Study questions on a nanobody against chorismate mutase

The target is chorismate mutase from Chloroflexota, possibly one domain of it, with the sequence MNQFRGIRGATTSDGNSQSEIEEATSELLQACISKNDVETEDIAAAIFTVSQDITAYNPATVARKRLNWNFVPLLDVYQAPISSDLKYCIRVLLLVNSNKSQEELSKNFQYLKNAKHLREN
The starting binder is a nanobody, numbered sequentially along the chain: QVQLVESGGGLVQPGGSLRLSCAASGFKFRVRQMNWYRQVPGQGLEWVTSIDLLFKTKYADSVKGRFTVSRDNPKSTVSLQMNSLKPEDTGVYYCMANKFFDKEDEHWGQGTQVTVSS

Co-folded model of the target and the binder:
């Protein structure tokens, strides 16, 4: 039975160029959907946060153009100022329908590159 | 039940071509990376090519320009077009599916024999 679930992920970009943001975002999203067996039609929404040093390209545009998330509601937001001071940080929250429990999905949240320290604490 | 079934192998002369196919079932094909490996006699298992969720392809140096991998998500198949075949391409070709970025959930086919000899 599919239920409403959340999947978190985070990564860092190598810099503030379109190609660097595209690569980092594509890697993060592929990891999130592959590890958790998420089909695009089961994604109700994706919310991205970026640190203030990311200005050259929107992660939501990567999702639309590279992953073909044309019918997924997408939102880009600046990262809250009380968050970690990671440079070029990209975070995502996927709101999905899944037959996996929230506990099972939480074991597969994706923290890549320099964002590995955001897990748990 | 997860199943990967390779087909299209056979005997071909040097310079010839073969097209391998791998039919997948029992898992969410479109969210897996697909890979071809080969077991060459006297050499261990060798990675040949991969195609990810975004259709980005990578090739071993020994096959670049001669082999082309493709995937058909609606049909849950991955294909390998092999051109300009050489005797050193002889081996058993395996299809493998794994979760992207993480190799922990590998599923393997049974293999199909490719023999290149005059």
């Amino acid at each position: 039975m599919n239920q409403f679930r959340g999947i978190r992920g985070a990564t860092t970009s190598d810099g503030n160029s379109q190609s660097e943001i595209e690569e980092a975002t594509s890697e993060l999203l592929q990891a999130c959907i592959s590890k958790n067996d998420v089909e695009t039609e089961d994604i109700a929404a994706a919310i991205f946060t970026v640190s203030q040093d990311i200005t050259a390209y929107n992660p939501a545009t990567v999702a639309r153009k590279r992953l073909n998330w044309n019918f997924v509601p997408l939102l880009d937001v600046y990262q809250a100022p009380i968050s970690s001071d990671l440079k070029y940080c990209i975070r995502v929250l996927l709101l999905v329908n899944s037959n996996k429990s929230q506990e099972e999905l939480s074991k597969n949240f994706q923290y890549l590159k320099n964002a590995k320290h955001l897990r748990e604490n | 039940q997860v199943q990967l079934v390779e087909s299209g192998g056979g005997l071909v002369q040097p310079g010839g071509s073969l097209r391998l196919s791998c039919a997948a079932s029992g898992f969410k094909f479109r969210v897996r990376q697909m890979n071809w490996y080969r077991q060459v006699p006297g050499q261990g298992l060798e990675w040949v090519t991969s195609i990810d969720l975004l259709f980005k392809t990578k090739y071993a140096d020994s096959v670049k320009g001669r082999f082309t991998v493709s995937r058909d998500n609606p049909k849950s198949t991955v294909s390998l077009q092999m051109n300009s075949l050489k005797p050193e391409d002889t081996g058993v070709y395996y299809c493998m599916a794994n979760k992207f970025f993480d190799k922990e959930d590998e599923h393997w086919g049974q293999g199909t024999q490719v023999t290149v000899s005059s």
Every structure and every outcome below is a prediction model's view of the interface, not a lab measurement.

Problem: If we make the edit Arg32Gln in the binder's CDR1, do we lose affinity?

Solution: Yes, predicted affinity falls by a large margin, and the starting design remains the running best. The binder's Arg32 forms a salt bridge with the target's Asp37. With Gln32, the model can no longer place the binder confidently. A likely reason is charge: glutamine is neutral and cannot replace the salt bridge.

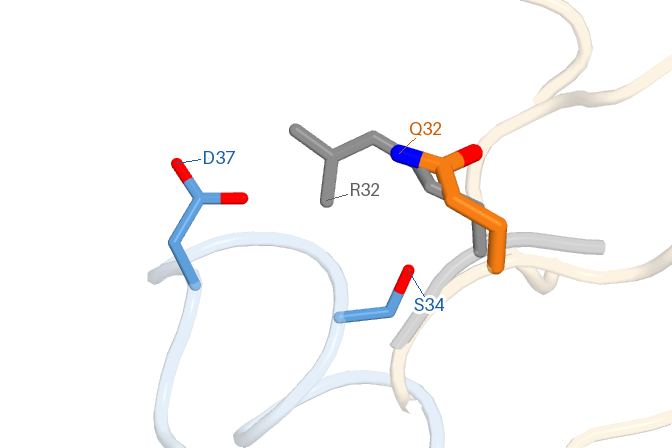
Close-up of Arg32Gln, with the old side chain in gray, the new one in orange, and the target's Ser34 and Asp37 in blue. These views use one predicted model apiece and draw its polar contacts as dashes; the text follows the consensus of the predictions, so the two can differ.

Problem: I'd welcome your opinion on whether Phe100Gly, in the binder's CDR3, pushes the affinity of the binder up or down.

Solution: Down, and far down, by the model's reckoning; the running best is unchanged. The binder's Phe100 rests against the target's Glu27 and Gln30, while its backbone hydrogen-bonds to Ser34. The glycine variant gets no reliable placement. Glycine has no side chain, so it probably leaves the space beside those helix residues empty.

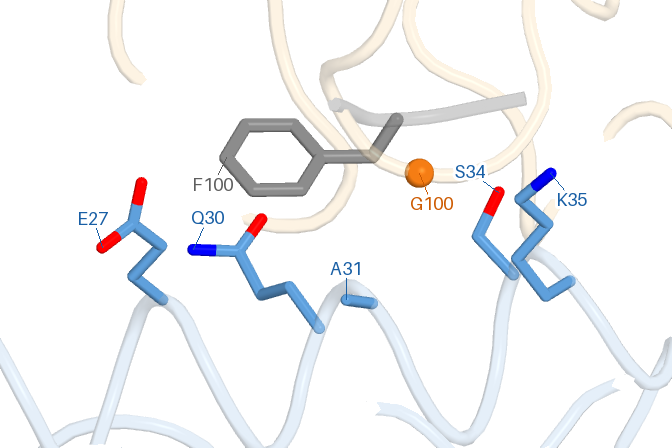
Close-up of Phe100Gly, with the target's Glu27, Gln30, Ala31, Ser34 and Lys35.

Problem: Suppose Leu54Tyr were introduced into the binder's CDR2. What would happen to its binding?

Solution: It would likely improve, according to the prediction, and the edit is carried forward into a new running best. The binder's Leu54 touches the target's Gln30 and Leu67. Tyr54 keeps both, adds Ile33, and hydrogen-bonds to Thr40 and Trp69. Nearby, the binder's Asp52 gains a hydrogen bond to Gln30. The larger side chain, with its polar hydroxyl, plausibly accounts for the extra contacts at position 54.

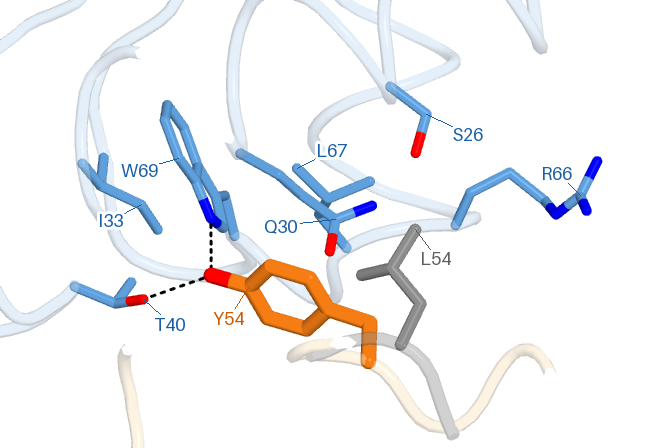
Close-up of Leu54Tyr, with the target's Ser26, Gln30, Ile33, Thr40, Arg66, Leu67 and Trp69.

Problem: Is Phe100Ala, again in CDR3, an upgrade over the running best for binding?

Solution: No, it's a predicted downgrade, and a large one, so the edit is dropped. In the running best, the binder's Phe100 lies against the target's Glu27, Gln30 and Ala31. Ala100 keeps only Gln30, along with the backbone hydrogen bond to Ser34. Alanine is probably too small to fill the space the aromatic ring occupied.

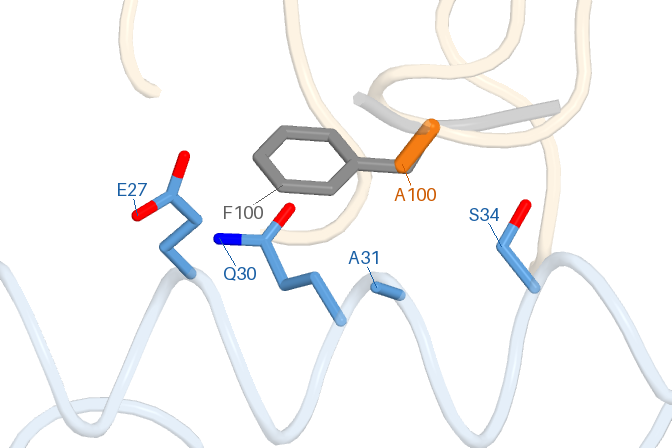
Close-up of Phe100Ala, with the target's Glu27, Gln30, Ala31 and Ser34.

Problem: Does the Phe100Tyr variant enhance binding of the binder to the target?

Solution: No, binding is expected to be essentially unaltered, and the running best keeps its phenylalanine. Tyr100 holds the same neighbors on the target, Glu27, Gln30 and Ala31, and the same backbone hydrogen bond to Ser34. Tyrosine is also aromatic and close to phenylalanine in size, which fits the even result.

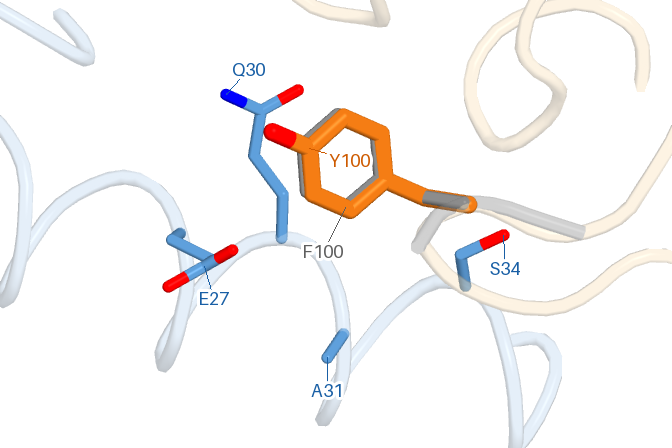
Close-up of Phe100Tyr, with the target's Glu27, Gln30, Ala31 and Ser34.

Problem: If we make the edit Lys28His in CDR1, do we lose affinity?

Solution: Yes, affinity is predicted to fall plainly, and the running best stands. The side chain of the binder's Lys28 hydrogen-bonds to the backbone of the target's Asp37 and also lies against that residue. His28 keeps the touch but loses the hydrogen bond. Histidine is shorter and usually less positively charged, so it probably suits this acidic spot less well.

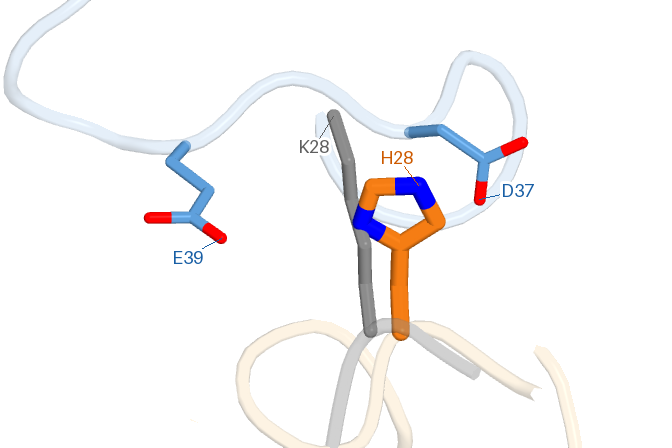
Close-up of Lys28His, with the target's Asp37 and Glu39.

Problem: I'd welcome your opinion on whether Asp52Phe, in CDR2, pushes the affinity of the binder up or down.

Solution: Down, by a large predicted margin, and the edit is not kept. The binder's Asp52 touches the target's Gln30 and hydrogen-bonds to it. With Phe52, the model finds no placement it trusts. Phenylalanine's side chain is bulky and cannot hydrogen-bond, so it is likely a poor partner for a polar glutamine here.

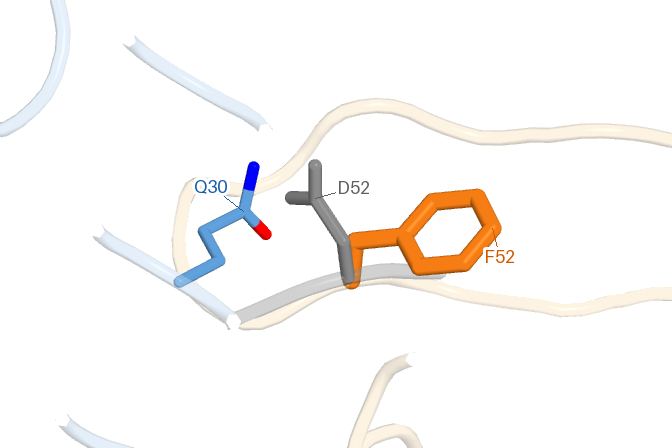
Close-up of Asp52Phe, with the target's Gln30.

Problem: Suppose Asn98Glu and Lys99Leu were introduced together into the binder's CDR3. What would happen to its binding?

Solution: It would probably weaken greatly, in the model's view, and the running best is unchanged. The binder's Asn98 has only a marginal contact with the target's Ser34, whereas Lys99 lies against Ser34 and Lys35. The double variant has no dependable placement. Since the edits came together, the round cannot say which one does the harm, and the old contacts don't settle it.

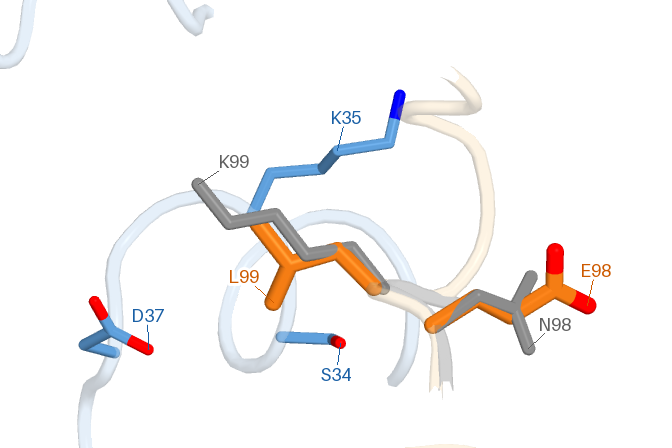
Close-up of Lys99Leu and Asn98Glu, the variant laid onto the earlier design's pose, with the target's Ser34, Lys35 and Asp37.

Problem: Is the pair Tyr54Ile, in CDR2, and Glu106Gln, in CDR3, an upgrade over the running best for binding?

Solution: Yes, it's a predicted upgrade, and both edits are carried forward. The binder's Ile54 still touches the target's Gln30 and Leu67 and picks up Arg66, but it gives up Ile33 and the hydrogen bonds to Thr40 and Trp69. Position 106 has no steady contact with the target before or after. The contacts don't explain the gain, and the two edits share the credit.

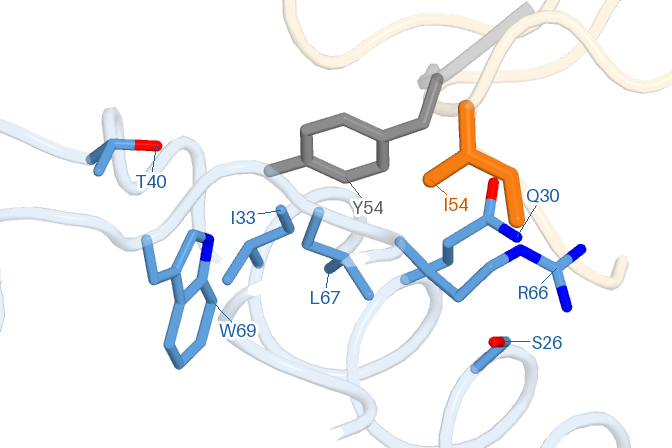
Close-up of Tyr54Ile, with the target's Ser26, Gln30, Ile33, Thr40, Arg66, Leu67 and Trp69.

Problem: Does the variant carrying both Lys99Glu and Phe100Trp, in CDR3, enhance binding of the binder to the target?

Solution: No, it is predicted to reduce binding severely, and the running best stays. The binder's Lys99 touches the target's Ser34 and Lys35 and hydrogen-bonds to the backbone of Lys35; Phe100 sits against Glu27, Gln30 and Ala31. The variant cannot be placed with confidence. Tryptophan's greater bulk may fit poorly, but the round doesn't separate it from the charge reversal at position 99.

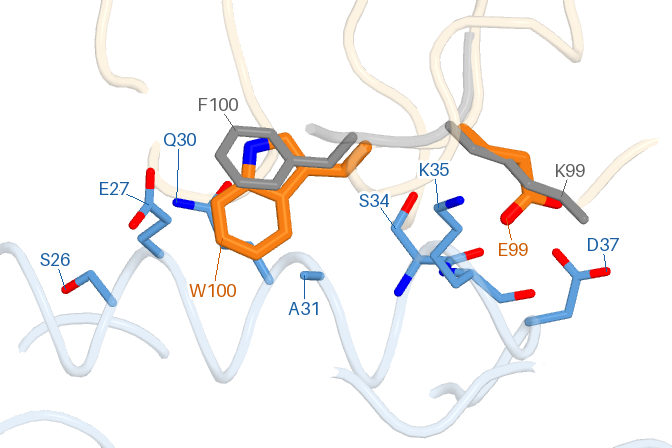
Close-up of Phe100Trp and Lys99Glu, the variant laid onto the earlier design's pose, with the target's Ser26, Glu27, Gln30, Ala31, Ser34, Lys35 and Asp37.

Problem: If we make the edit Val31His in CDR1, do we lose affinity?

Solution: Yes, the model expects a plain loss, and valine stays in the running best. His31 keeps the backbone hydrogen bond to the target's Ser34 and adds contacts with Asp37, Val38 and Glu39. Meanwhile, the binder's Lys28 loses its hydrogen bond to the backbone of Asp37 and its touch on Glu39. Perhaps the larger histidine crowds Lys28 out, so the new contacts come at a cost.

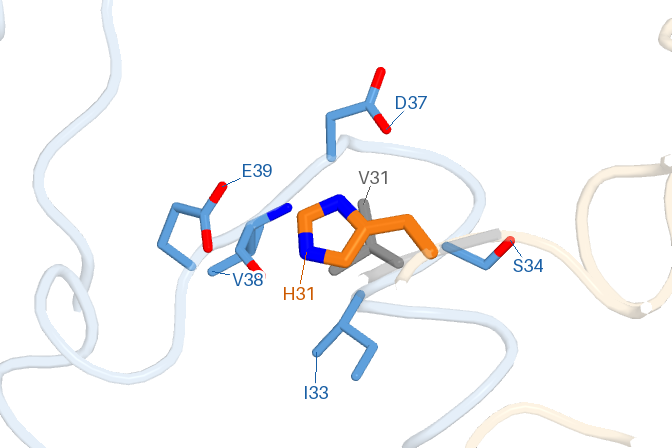
Close-up of Val31His, with the target's Ile33, Ser34, Asp37, Val38 and Glu39.

Problem: I'd welcome your opinion on whether Ile54Asn, in CDR2, pushes the affinity of the binder up or down.

Solution: Down, with a large predicted drop, and the running best keeps isoleucine. The binder's Ile54 lies against the target's Gln30, Arg66 and Leu67. The asparagine variant yields no trustworthy placement. Asparagine is polar, so it is probably a weak match for the greasy Leu67.

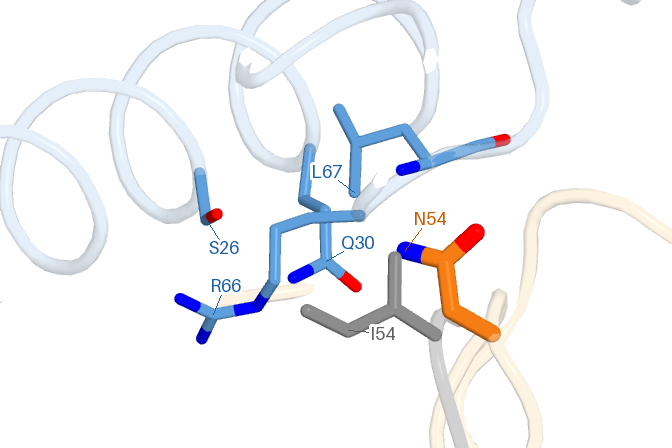
Close-up of Ile54Asn, with the target's Ser26, Gln30, Arg66 and Leu67.

Problem: Suppose Ile54Tyr, in CDR2, and Phe100Ser, in CDR3, were introduced together into the binder. What would happen to its binding?

Solution: It would probably weaken by a wide margin, the model suggests, and neither edit is kept. Tyr54 regains the target's Ile33 and the hydrogen bonds to Thr40 and Trp69. Ser100, however, loses all of Phe100's contacts and only grazes Lys35, and the binder's Asp102 loses its salt bridge with Lys35. Small, polar serine is a plausible culprit, though this round alone cannot isolate it.

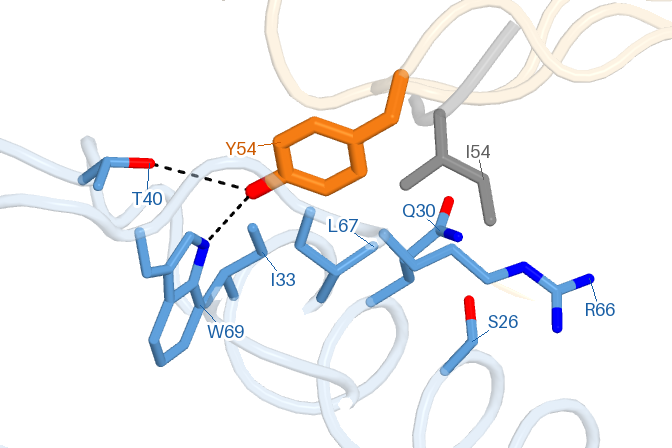
Close-up of Ile54Tyr, with the target's Ser26, Gln30, Ile33, Thr40, Arg66, Leu67 and Trp69.

Problem: Is Val31Ala, in CDR1, an upgrade over the running best for binding?

Solution: No, it's a downgrade, and the predicted loss is large; valine stays. Ala31 keeps the same backbone hydrogen bond to the target's Ser34, so the listed contacts don't explain the drop. Alanine is smaller than valine, and the missing bulk may matter.

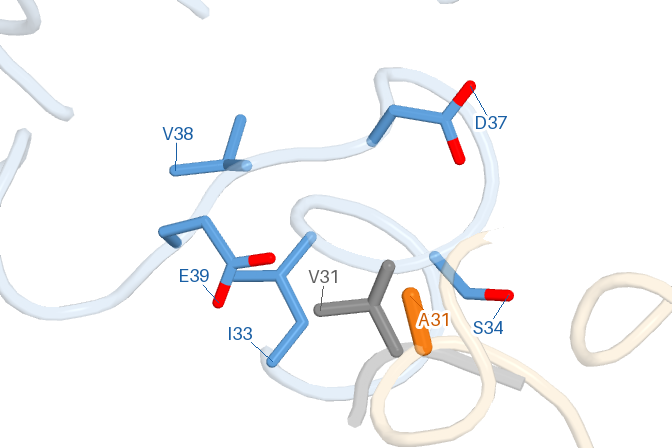
Close-up of Val31Ala, with the target's Ile33, Ser34, Asp37, Val38 and Glu39.

Problem: Does the Phe101Pro variant, changed in CDR3, enhance binding of the binder to the target?

Solution: Yes, it is predicted to enhance binding, and proline is carried forward in a new running best. The binder's Phe101 touches the target's Glu27 and Leu112; Pro101 touches Ala31 instead. That is no richer a set of contacts, so they don't account for the gain.

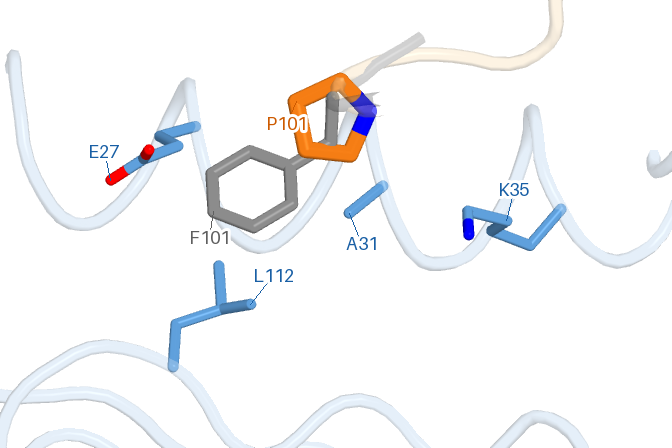
Close-up of Phe101Pro, with the target's Glu27, Ala31, Lys35 and Leu112.

Problem: If we make the edit Leu53Thr in CDR2, do we lose affinity?

Solution: Yes, predicted affinity drops plainly, and leucine is retained. The backbone hydrogen bond to the target's Gln30 survives, and Thr53 adds another hydrogen bond to that residue, but the contact with Ile33 disappears. Threonine is smaller and more polar than leucine, so it probably serves greasy Ile33 less well.

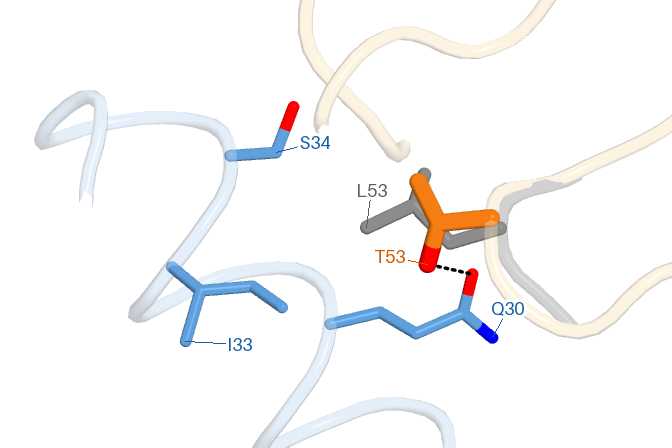
Close-up of Leu53Thr, with the target's Gln30, Ile33 and Ser34.

The overall best is therefore the design that carries Ile54, Pro101 and Gln106, predicted to be far better than the start: QVQLVESGGGLVQPGGSLRLSCAASGFKFRVRQMNWYRQVPGQGLEWVTSIDLIFKTKYADSVKGRFTVSRDNPKSTVSLQMNSLKPEDTGVYYCMANKFPDKEDQHWGQGTQVTVSS

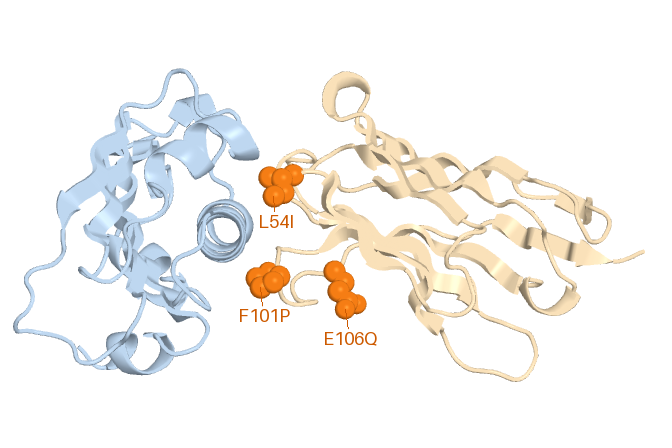
The whole final complex, with the target in pale blue, the binder in pale orange, and the side chains that differ from the start as orange spheres.

What does this target want from a binder? In CDR1, the predictions favor positive charge facing the target's Asp37: Arg32 for its salt bridge and Lys28 for its hydrogen bond. Between them, position 31 favors valine over both smaller alanine and larger, polar histidine.

In CDR2, they favor Asp52 beside the target's Gln30 and greasy Leu53 near Ile33. Position 54 accepts leucine, tyrosine or isoleucine but not asparagine; isoleucine's edge over tyrosine is uncertain, because it arrived with Gln106.

In CDR3, position 100 needs an aromatic ring of about phenylalanine's size against Glu27, Gln30 and Ala31. Tyrosine serves equally well, glycine and alanine fail, and serine and tryptophan fell only in paired edits. Proline is favored at 101, for reasons the contacts don't show. Lys99 is best left alone, though its replacements were never tested singly. Asp102 and Glu104 form salt bridges with the target's Lys35; they were never varied, so keeping them is a sensible inference. Above all, avoid neutralizing Arg32 or shrinking Phe100.